Antibody variants against nuclear transport factor 2

The target is nuclear transport factor 2 from Dictyostelium discoideum: MQSVDPQVVGVGKQFVEHYYGIFDSNRAGLTQIYQQQTTLTWEGKFLSGADAIVKHIVELPFQQTNRKINSIDCQQTYQPGIMITVTGTLIIDGEAKNQLKFVQVFNLASNNGSFLLINDFFRLVLD

The starting antibody Fv, with its heavy and light chains each numbered sequentially: VH: EVQLVQSGAEVKKPGESLKISCKASGYWFFHYWINWVRQMPGKGLEWMGRIYPGDSDTNYAGKFKDQVTISADKSISTAYLQWSSLKASDTAMYYCARHYDEAWGYFDYWGQGTLVTVSS VL: DIQMTQSPSSLSASVGDRVTITCRASQDIRNYLNWYQQKPGKAPKLLIYWASKLQTGVPSRFSGSGSGTDFTFTISSLQPEDIATYYCQQYKNLPYTFGQGTKVEIK

The predicted pose of the binder on its target:
Amino acid sequence: MQSVDPQVVGVGKQFVEHYYGIFDSNRAGLTQIYQQQTTLTWEGKFLSGADAIVKHIVELPFQQTNRKINSIDCQQTYQPGIMITVTGTLIIDGEAKNQLKFVQVFNLASNNGSFLLINDFFRLVLD
Amino acid sequence: EVQLVQSGAEVKKPGESLKISCKASGYWFFHYWINWVRQMPGKGLEWMGRIYPGDSDTNYAGKFKDQVTISADKSISTAYLQWSSLKASDTAMYYCARHYDEAWGYFDYWGQGTLVTVSS
Amino acid sequence: DIQMTQSPSSLSASVGDRVTITCRASQDIRNYLNWYQQKPGKAPKLLIYWASKLQTGVPSRFSGSGSGTDFTFTISSLQPEDIATYYCQQYKNLPYTFGQGTKVEIK
Repeated sequence: MQSVDPQVVGVGKQFVEHYYGIFDSNRAGLTQIYQQQTTLTWEGKFLSGADAIVKHIVELPFQQTNRKINSIDCQQTYQPGIMITVTGTLIIDGEAKNQLKFVQVFNLASNNGSFLLINDFFRLVLD
Repeated sequence: EVQLVQSGAEVKKPGESLKISCKASGYWFFHYWINWVRQMPGKGLEWMGRIYPGDSDTNYAGKFKDQVTISADKSISTAYLQWSSLKASDTAMYYCARHYDEAWGYFDYWGQGTLVTVSS
Repeated sequence: DIQMTQSPSSLSASVGDRVTITCRASQDIRNYLNWYQQKPGKAPKLLIYWASKLQTGVPSRFSGSGSGTDFTFTISSLQPEDIATYYCQQYKNLPYTFGQGTKVEIK
């Protein structure tokens, strides 16, 4: 059978929807998601721990983001957990000229019936 | 919990205007496409168009372009389908449905439907 | 526009029977295909997405297969509550398009 478990896909998609809902409504609220053990690579800059990650995100030089999601791919990992790859278009400060393609990768670790964000990679996709 | 609640049934005459609504709750309305789907009596499903409330990006199926207007009001999490002049052939059930992304663009939640009857 | 053609238009089967519905696209849609169930007087309900992926909460007797232009929807053991019309829907290109539907009844 050549198929990812529907439960894995469901969990991964729910995480993505939740993450971007917070990011694009009030990104300071991402303190609910990032953990002490989480690492983020944001456009090549490595950050470790919830405080550093959320500070970086809050201090990004824009007021408002919105985005349209193009794809979400999920796979179970041997950790165990879920690897998630997202592609989409990010819109900065309501400016149609500021539409930027992005990719983001989340690695969630299974923890006693829940999932914790462990690794996060964000990259703009430039032509 | 995610809900899409549509406005009630309508009985209209040809030439009248109409605006029906789809009110969303339980999720971030601005991140989900809202689709409108028509079902004529005894017929199958037809996609009419969609709107992305986050930026009002709107797409129409060719046969419905210039026949209806799709709009949204983010402040009250509501999408609309609107006719300026109804025809008898507009008699149908109309559904709203959401989807999140393009690659996995399935309609996971649907409104209960709005029956529109247009008769002289 | 991509036309979706379902076969058969209707069928009758006994409880416990294997039911198969086919859907053909007028051009290659890879795996961008969903299956919906619509019971009389109700809104459609998503069963299968990405041609073969089962939506959460949908019984395992439902399955989908295929890619490209030819797709199959299967109910492995028909139950009384499965009386409905089933629609395929492509989402590879706008406009999104549905098959004409397959009405499933119990003998």

All structures and binding changes described here are computed predictions, not laboratory measurements.

1. Problem: Taking the starting design as the template, what happens on mutating heavy alanine 103 to phenylalanine and heavy tyrosine 106 to glutamate, both in CDR-H3? Solution: Predicted affinity falls. Heavy Ala103 pairs its backbone with that of target Asn70 and rests against Ser71, while heavy Tyr106 grazes target Lys13. A phenyl ring may crowd the backbone pairing, but the variant cannot be placed reliably, and either mutation could be responsible.

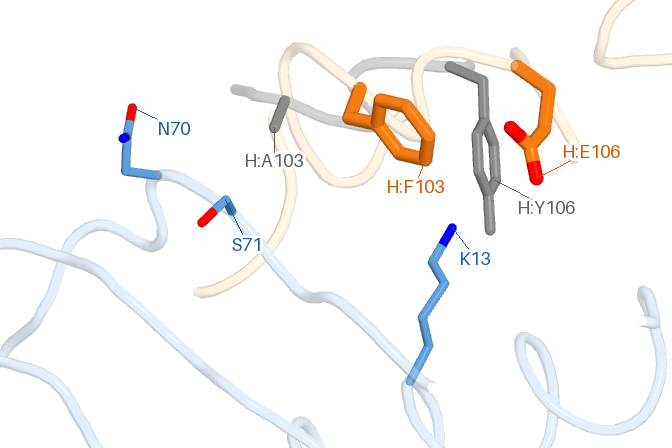
Heavy alanine 103 to phenylalanine and tyrosine 106 to glutamate, with old side chains gray, new ones orange, and target Lys13, Asn70 and Ser71 blue. Here and below, any dashes link polar atoms that lie close in one sampled model; the text goes by what most predictions agree on, which may be fewer bonds.

2. Problem: What does heavy histidine 31 to tryptophan do in CDR-H1? Solution: It lowers predicted affinity. Heavy His31 lies against target Tyr20 and Asp24 and hydrogen-bonds to Asp24 and Asn66. The larger indole may not fit there, though its contacts are uncertain.

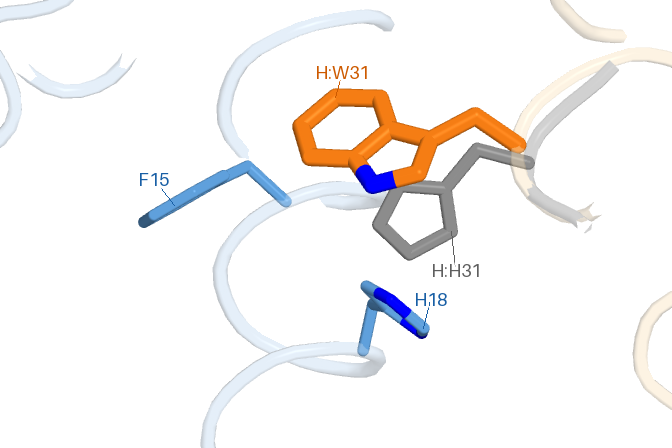
Heavy histidine 31 to tryptophan, with the old binder overlaid on the new pose and target Phe15 and His18 shown.

3. Problem: How do heavy tryptophan 28 to arginine, in CDR-H1, and heavy alanine 103 to serine fare together? Solution: Predicted affinity rises sharply, and this variant becomes the template. Heavy Trp28 touched target His18 and Gly21; arginine lies along Gly21, Asp24 and Ser25 and hydrogen-bonds to the Asp24 backbone. Heavy Ser103 keeps alanine's contacts and adds a hydrogen bond to the target Ile72 backbone. Both polar side chains appear to suit exposed backbone groups, but their contributions cannot be separated.

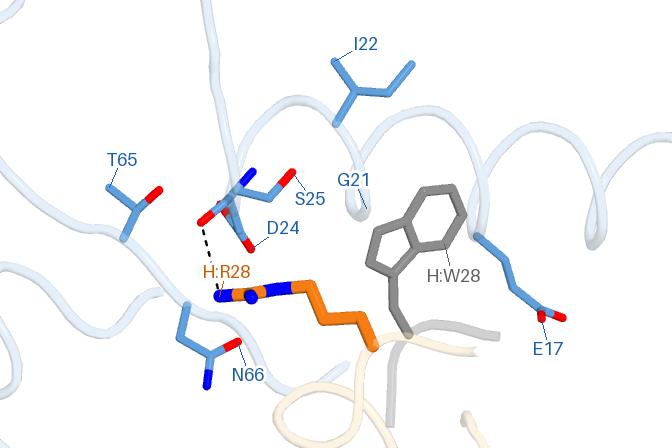
Heavy tryptophan 28 to arginine, near target Gly21, Asp24 and Ser25.

4. Problem: What follows from heavy histidine 31 to aspartate? Solution: Predicted affinity is about unchanged, so the template stays. Histidine's hydrogen bonds disappear, and a negative charge now sits near target Asp24. New packing elsewhere, of heavy Trp33 against target Lys68 and heavy Tyr52 against target Ile91, may compensate.

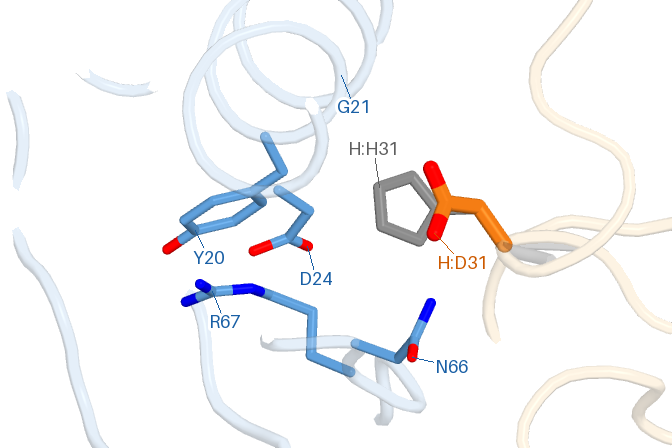
Heavy histidine 31 to aspartate, near target Tyr20, Asp24 and Asn66.

5. Problem: What about heavy glycine 54 to histidine, in CDR-H2? Solution: Predicted affinity falls steeply. Heavy Gly54 only brushes target Asn66, and the variant yields no dependable complex. The contacts leave this unexplained; the loop may need glycine's small size or flexibility.

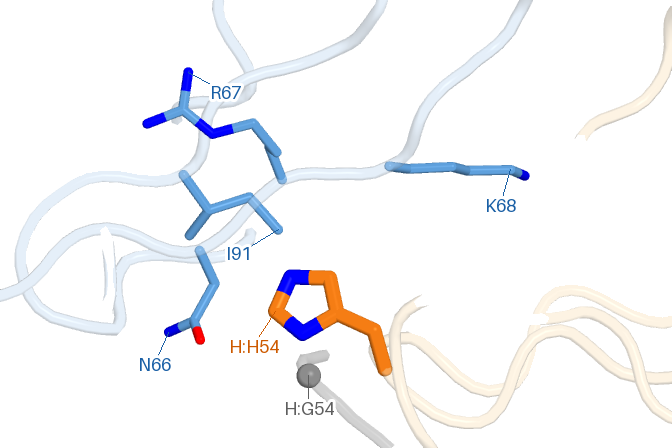
Heavy glycine 54 to histidine, with target Asn66, Arg67, Lys68 and Ile91.

6. Problem: What comes of heavy arginine 28 to tryptophan with heavy aspartate 57 to serine, in CDR-H2? Solution: There is a large fall in predicted affinity. The arginine that bonded to the target Asp24 backbone is gone, and serine cannot replace the salt bridge from heavy Asp57 to target Lys68. The new arrangement is uncertain, and either loss could matter.

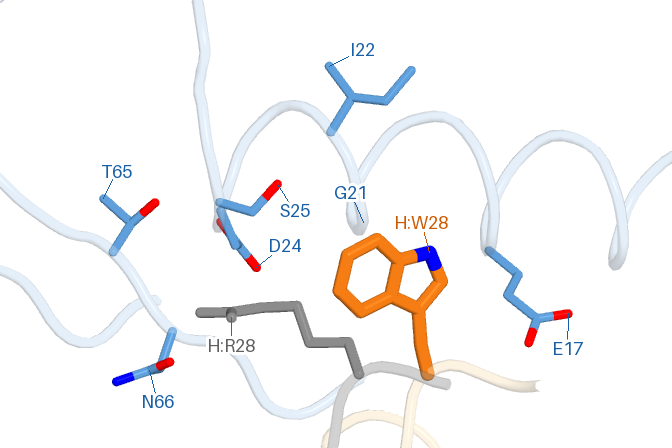
Heavy arginine 28 to tryptophan, with target Gly21, Asp24 and Ser25.

7. Problem: How does heavy aspartate 55 to asparagine, in CDR-H2, compare with the template? Solution: Predicted affinity falls sharply. Heavy Asp55 forms a salt bridge with target Lys68, touches Ile91 and hydrogen-bonds to Gln99. Asparagine is nearly the same size but neutral, and gives no reliable placement, which suggests that the charge matters.

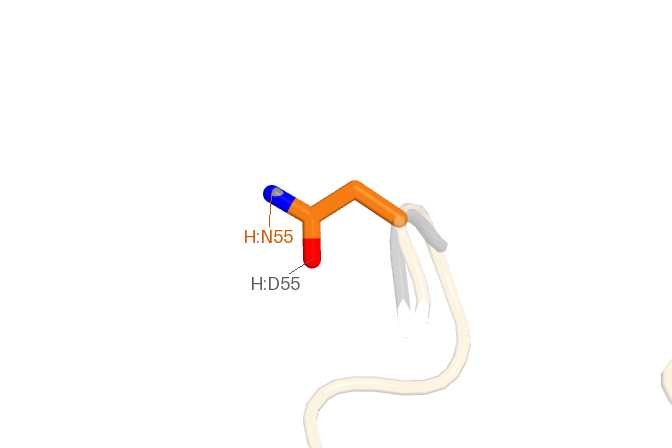
Heavy aspartate 55 to asparagine, with the old binder overlaid on the new pose and no target residue near enough to draw.

8. Problem: What if heavy arginine 28 to tryptophan accompanies heavy aspartate 101 to asparagine, in CDR-H3? Solution: Predicted affinity falls far below the template's. Heavy Asp101 forms a salt bridge with target Lys13 and sits against Ile69 and Ile72. Neutralizing it may be costly, but heavy Arg28 is lost too, and the variant's contacts are unresolved.

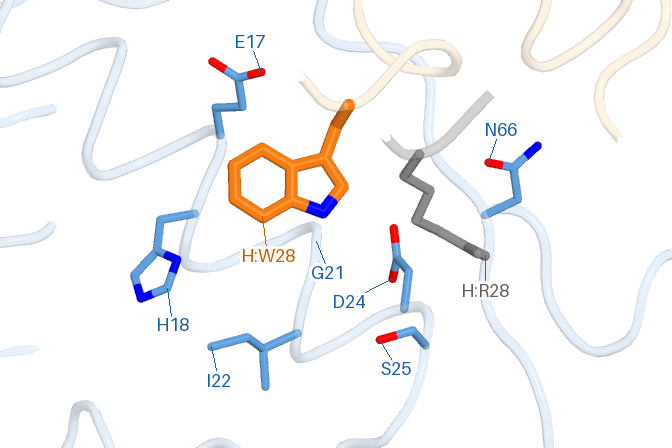
Heavy arginine 28 to tryptophan, with target His18, Gly21, Asp24 and Ser25.

9. Problem: What is the effect of heavy histidine 31 to asparagine? Solution: Predicted affinity rises, making this the template. The smaller amide gives up histidine's hydrogen bonds and only skims the patch around target Tyr20, Asp24 and Asn66, while heavy Trp33 gains contact with target Lys68. Local contacts do not explain the gain. Asparagine may ease the fit without bringing aspartate's charge.

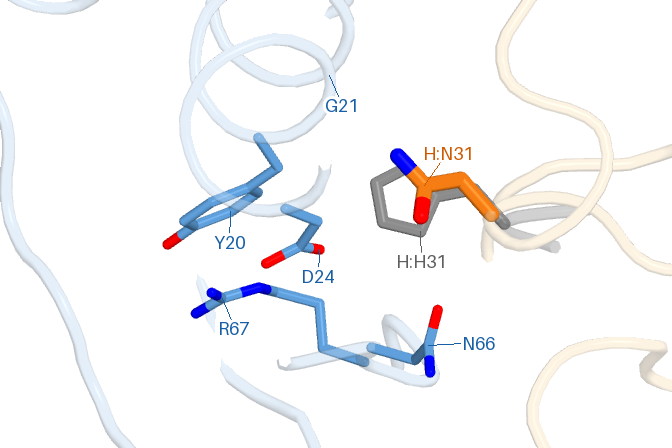
Heavy histidine 31 to asparagine, near target Tyr20, Asp24 and Asn66.

10. Problem: How do heavy phenylalanine 30 to valine, in CDR-H1, and heavy serine 103 to histidine fare? Solution: The pair brings a steep fall in predicted affinity. Heavy Phe30 hardly reaches target Asn66, whereas heavy Ser103 fits closely along target Asn70 to Ile72. Crowding by histidine is plausible, but no trustworthy complex emerges and neither mutation is tested alone.

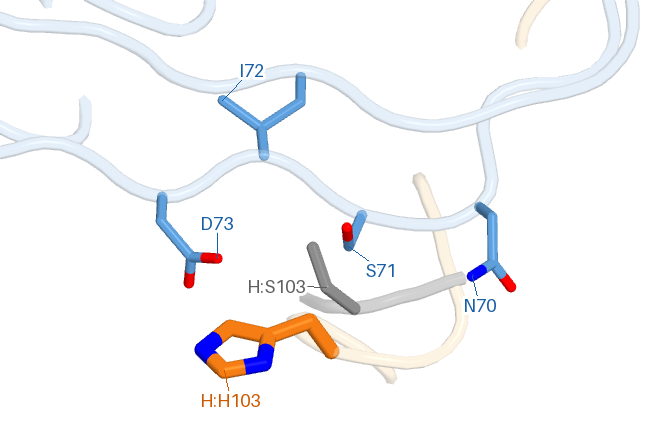
Heavy serine 103 to histidine, with target Asn70, Ser71, Ile72 and Asp73.

11. Problem: What results from heavy phenylalanine 30 to threonine with light lysine 53 to tyrosine, in CDR-L2? Solution: Predicted affinity rises, and both mutations enter the template. Heavy Thr30 hydrogen-bonds to target Asn66, which phenylalanine only brushed, and heavy Asn31 now bonds to target Asp24 and Asn66. Light Tyr53 keeps lysine's bond to the target Val4 backbone and its contact with Pro6, while also covering Ser3, Val4 and Val9. A ring plausibly suits this largely nonpolar patch, though either mutation may supply the gain.

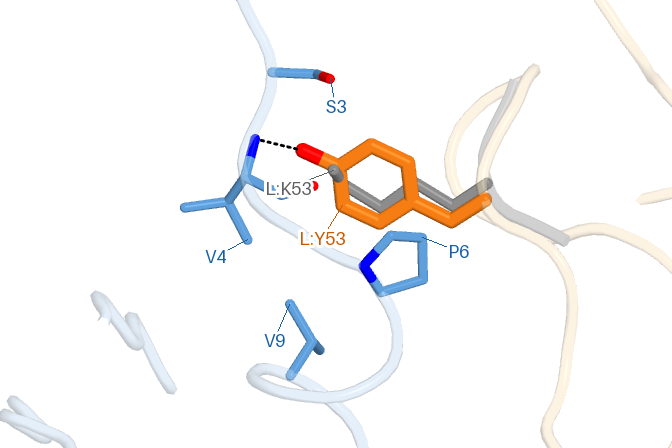
Light lysine 53 to tyrosine, near target Ser3, Val4, Pro6 and Val9.

12. Problem: What does heavy aspartate 101 to valine do? Solution: Predicted affinity falls greatly. Valine might suit target Ile69 and Ile72, but it cannot keep the salt bridge to Lys13. The variant has no dependable pose, and the lost charge is a likely cause.

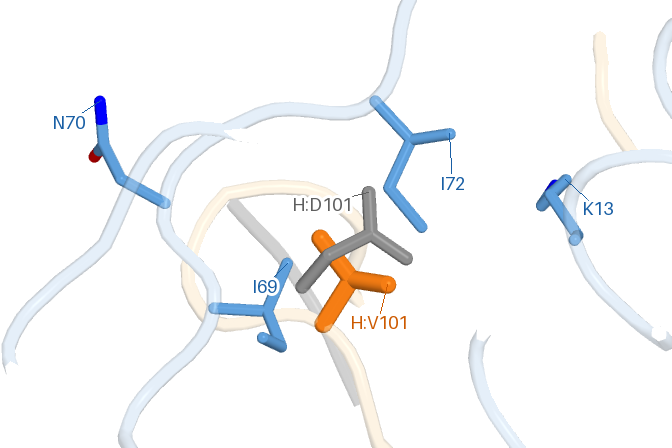
Heavy aspartate 101 to valine, with target Lys13, Ile69, Asn70 and Ile72.

13. Problem: What happens with heavy arginine 28 to asparagine? Solution: Predicted affinity holds roughly steady, and the template keeps arginine. Contacts with target Asp24 and Ser25 give way to a hydrogen bond with the Gly21 backbone. Bonding to this helix's backbone may therefore matter more than positive charge.

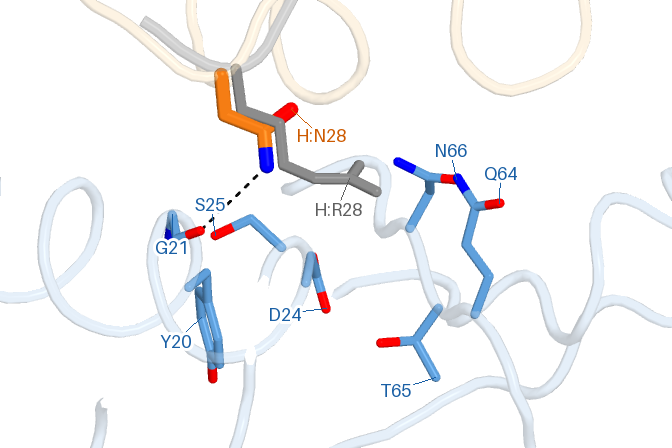
Heavy arginine 28 to asparagine, near target Gly21, Asp24 and Ser25.

14. Problem: What follows from heavy threonine 30 to phenylalanine with heavy tyrosine 106 to tryptophan? Solution: A large fall in predicted affinity results. Phenylalanine cannot make threonine's hydrogen bond to target Asn66, and tryptophan may disturb tyrosine's bonding and packing with target Lys13. The variant's placement is uncertain, and neither mutation can be singled out.

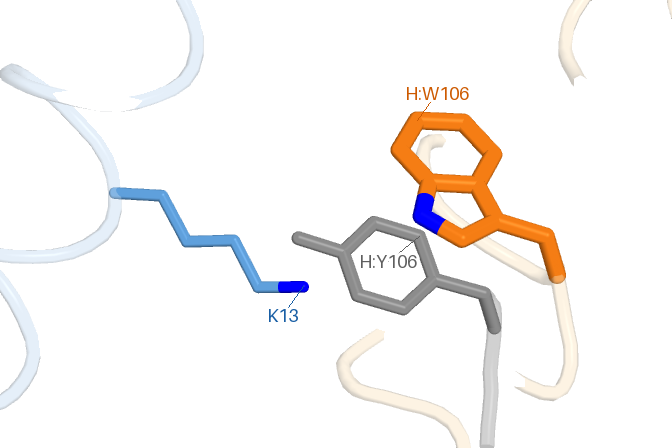
Heavy tyrosine 106 to tryptophan, with target Lys13.

The best design is variant 11, with predicted affinity far above the start. It carries heavy Arg28, Thr30, Asn31 and Ser103, and light Tyr53: VH: EVQLVQSGAEVKKPGESLKISCKASGYRFTNYWINWVRQMPGKGLEWMGRIYPGDSDTNYAGKFKDQVTISADKSISTAYLQWSSLKASDTAMYYCARHYDESWGYFDYWGQGTLVTVSS VL: DIQMTQSPSSLSASVGDRVTITCRASQDIRNYLNWYQQKPGKAPKLLIYWASYLQTGVPSRFSGSGSGTDFTFTISSLQPEDIATYYCQQYKNLPYTFGQGTKVEIK

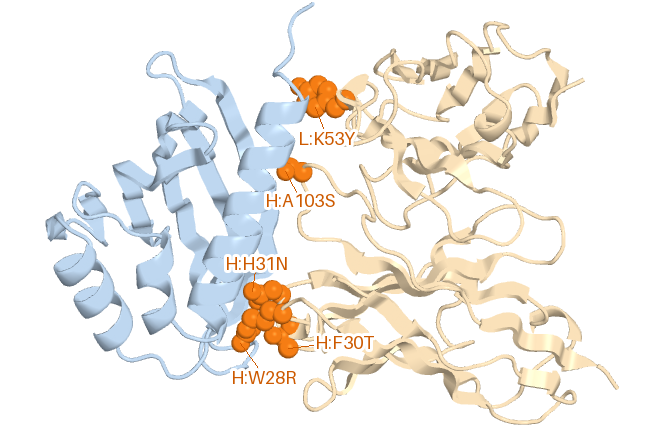
The final complex, with the target pale blue, the binder pale orange and side chains that differ from the start as orange spheres.

Against this target, the predictions favor acidic residues facing its lysines: heavy Asp55 at target Lys68 and heavy Asp101 at target Lys13, with less direct support for heavy Asp57. Heavy Tyr100 through Trp104 lie along the target strand from Ile69 to Ile72, where heavy position 103 appears to need a small side chain such as serine. The favored designs also have polar hydrogen-bonding residues at heavy 28, 30 and 31, and tyrosines at heavy 106 and light 53. The predictions argue against neutralizing heavy 55 or 101, putting histidine in place of heavy Gly54, or placing tryptophan at heavy 31. Bulky rings at heavy 103 also look unfavorable, though that evidence comes only from paired mutations.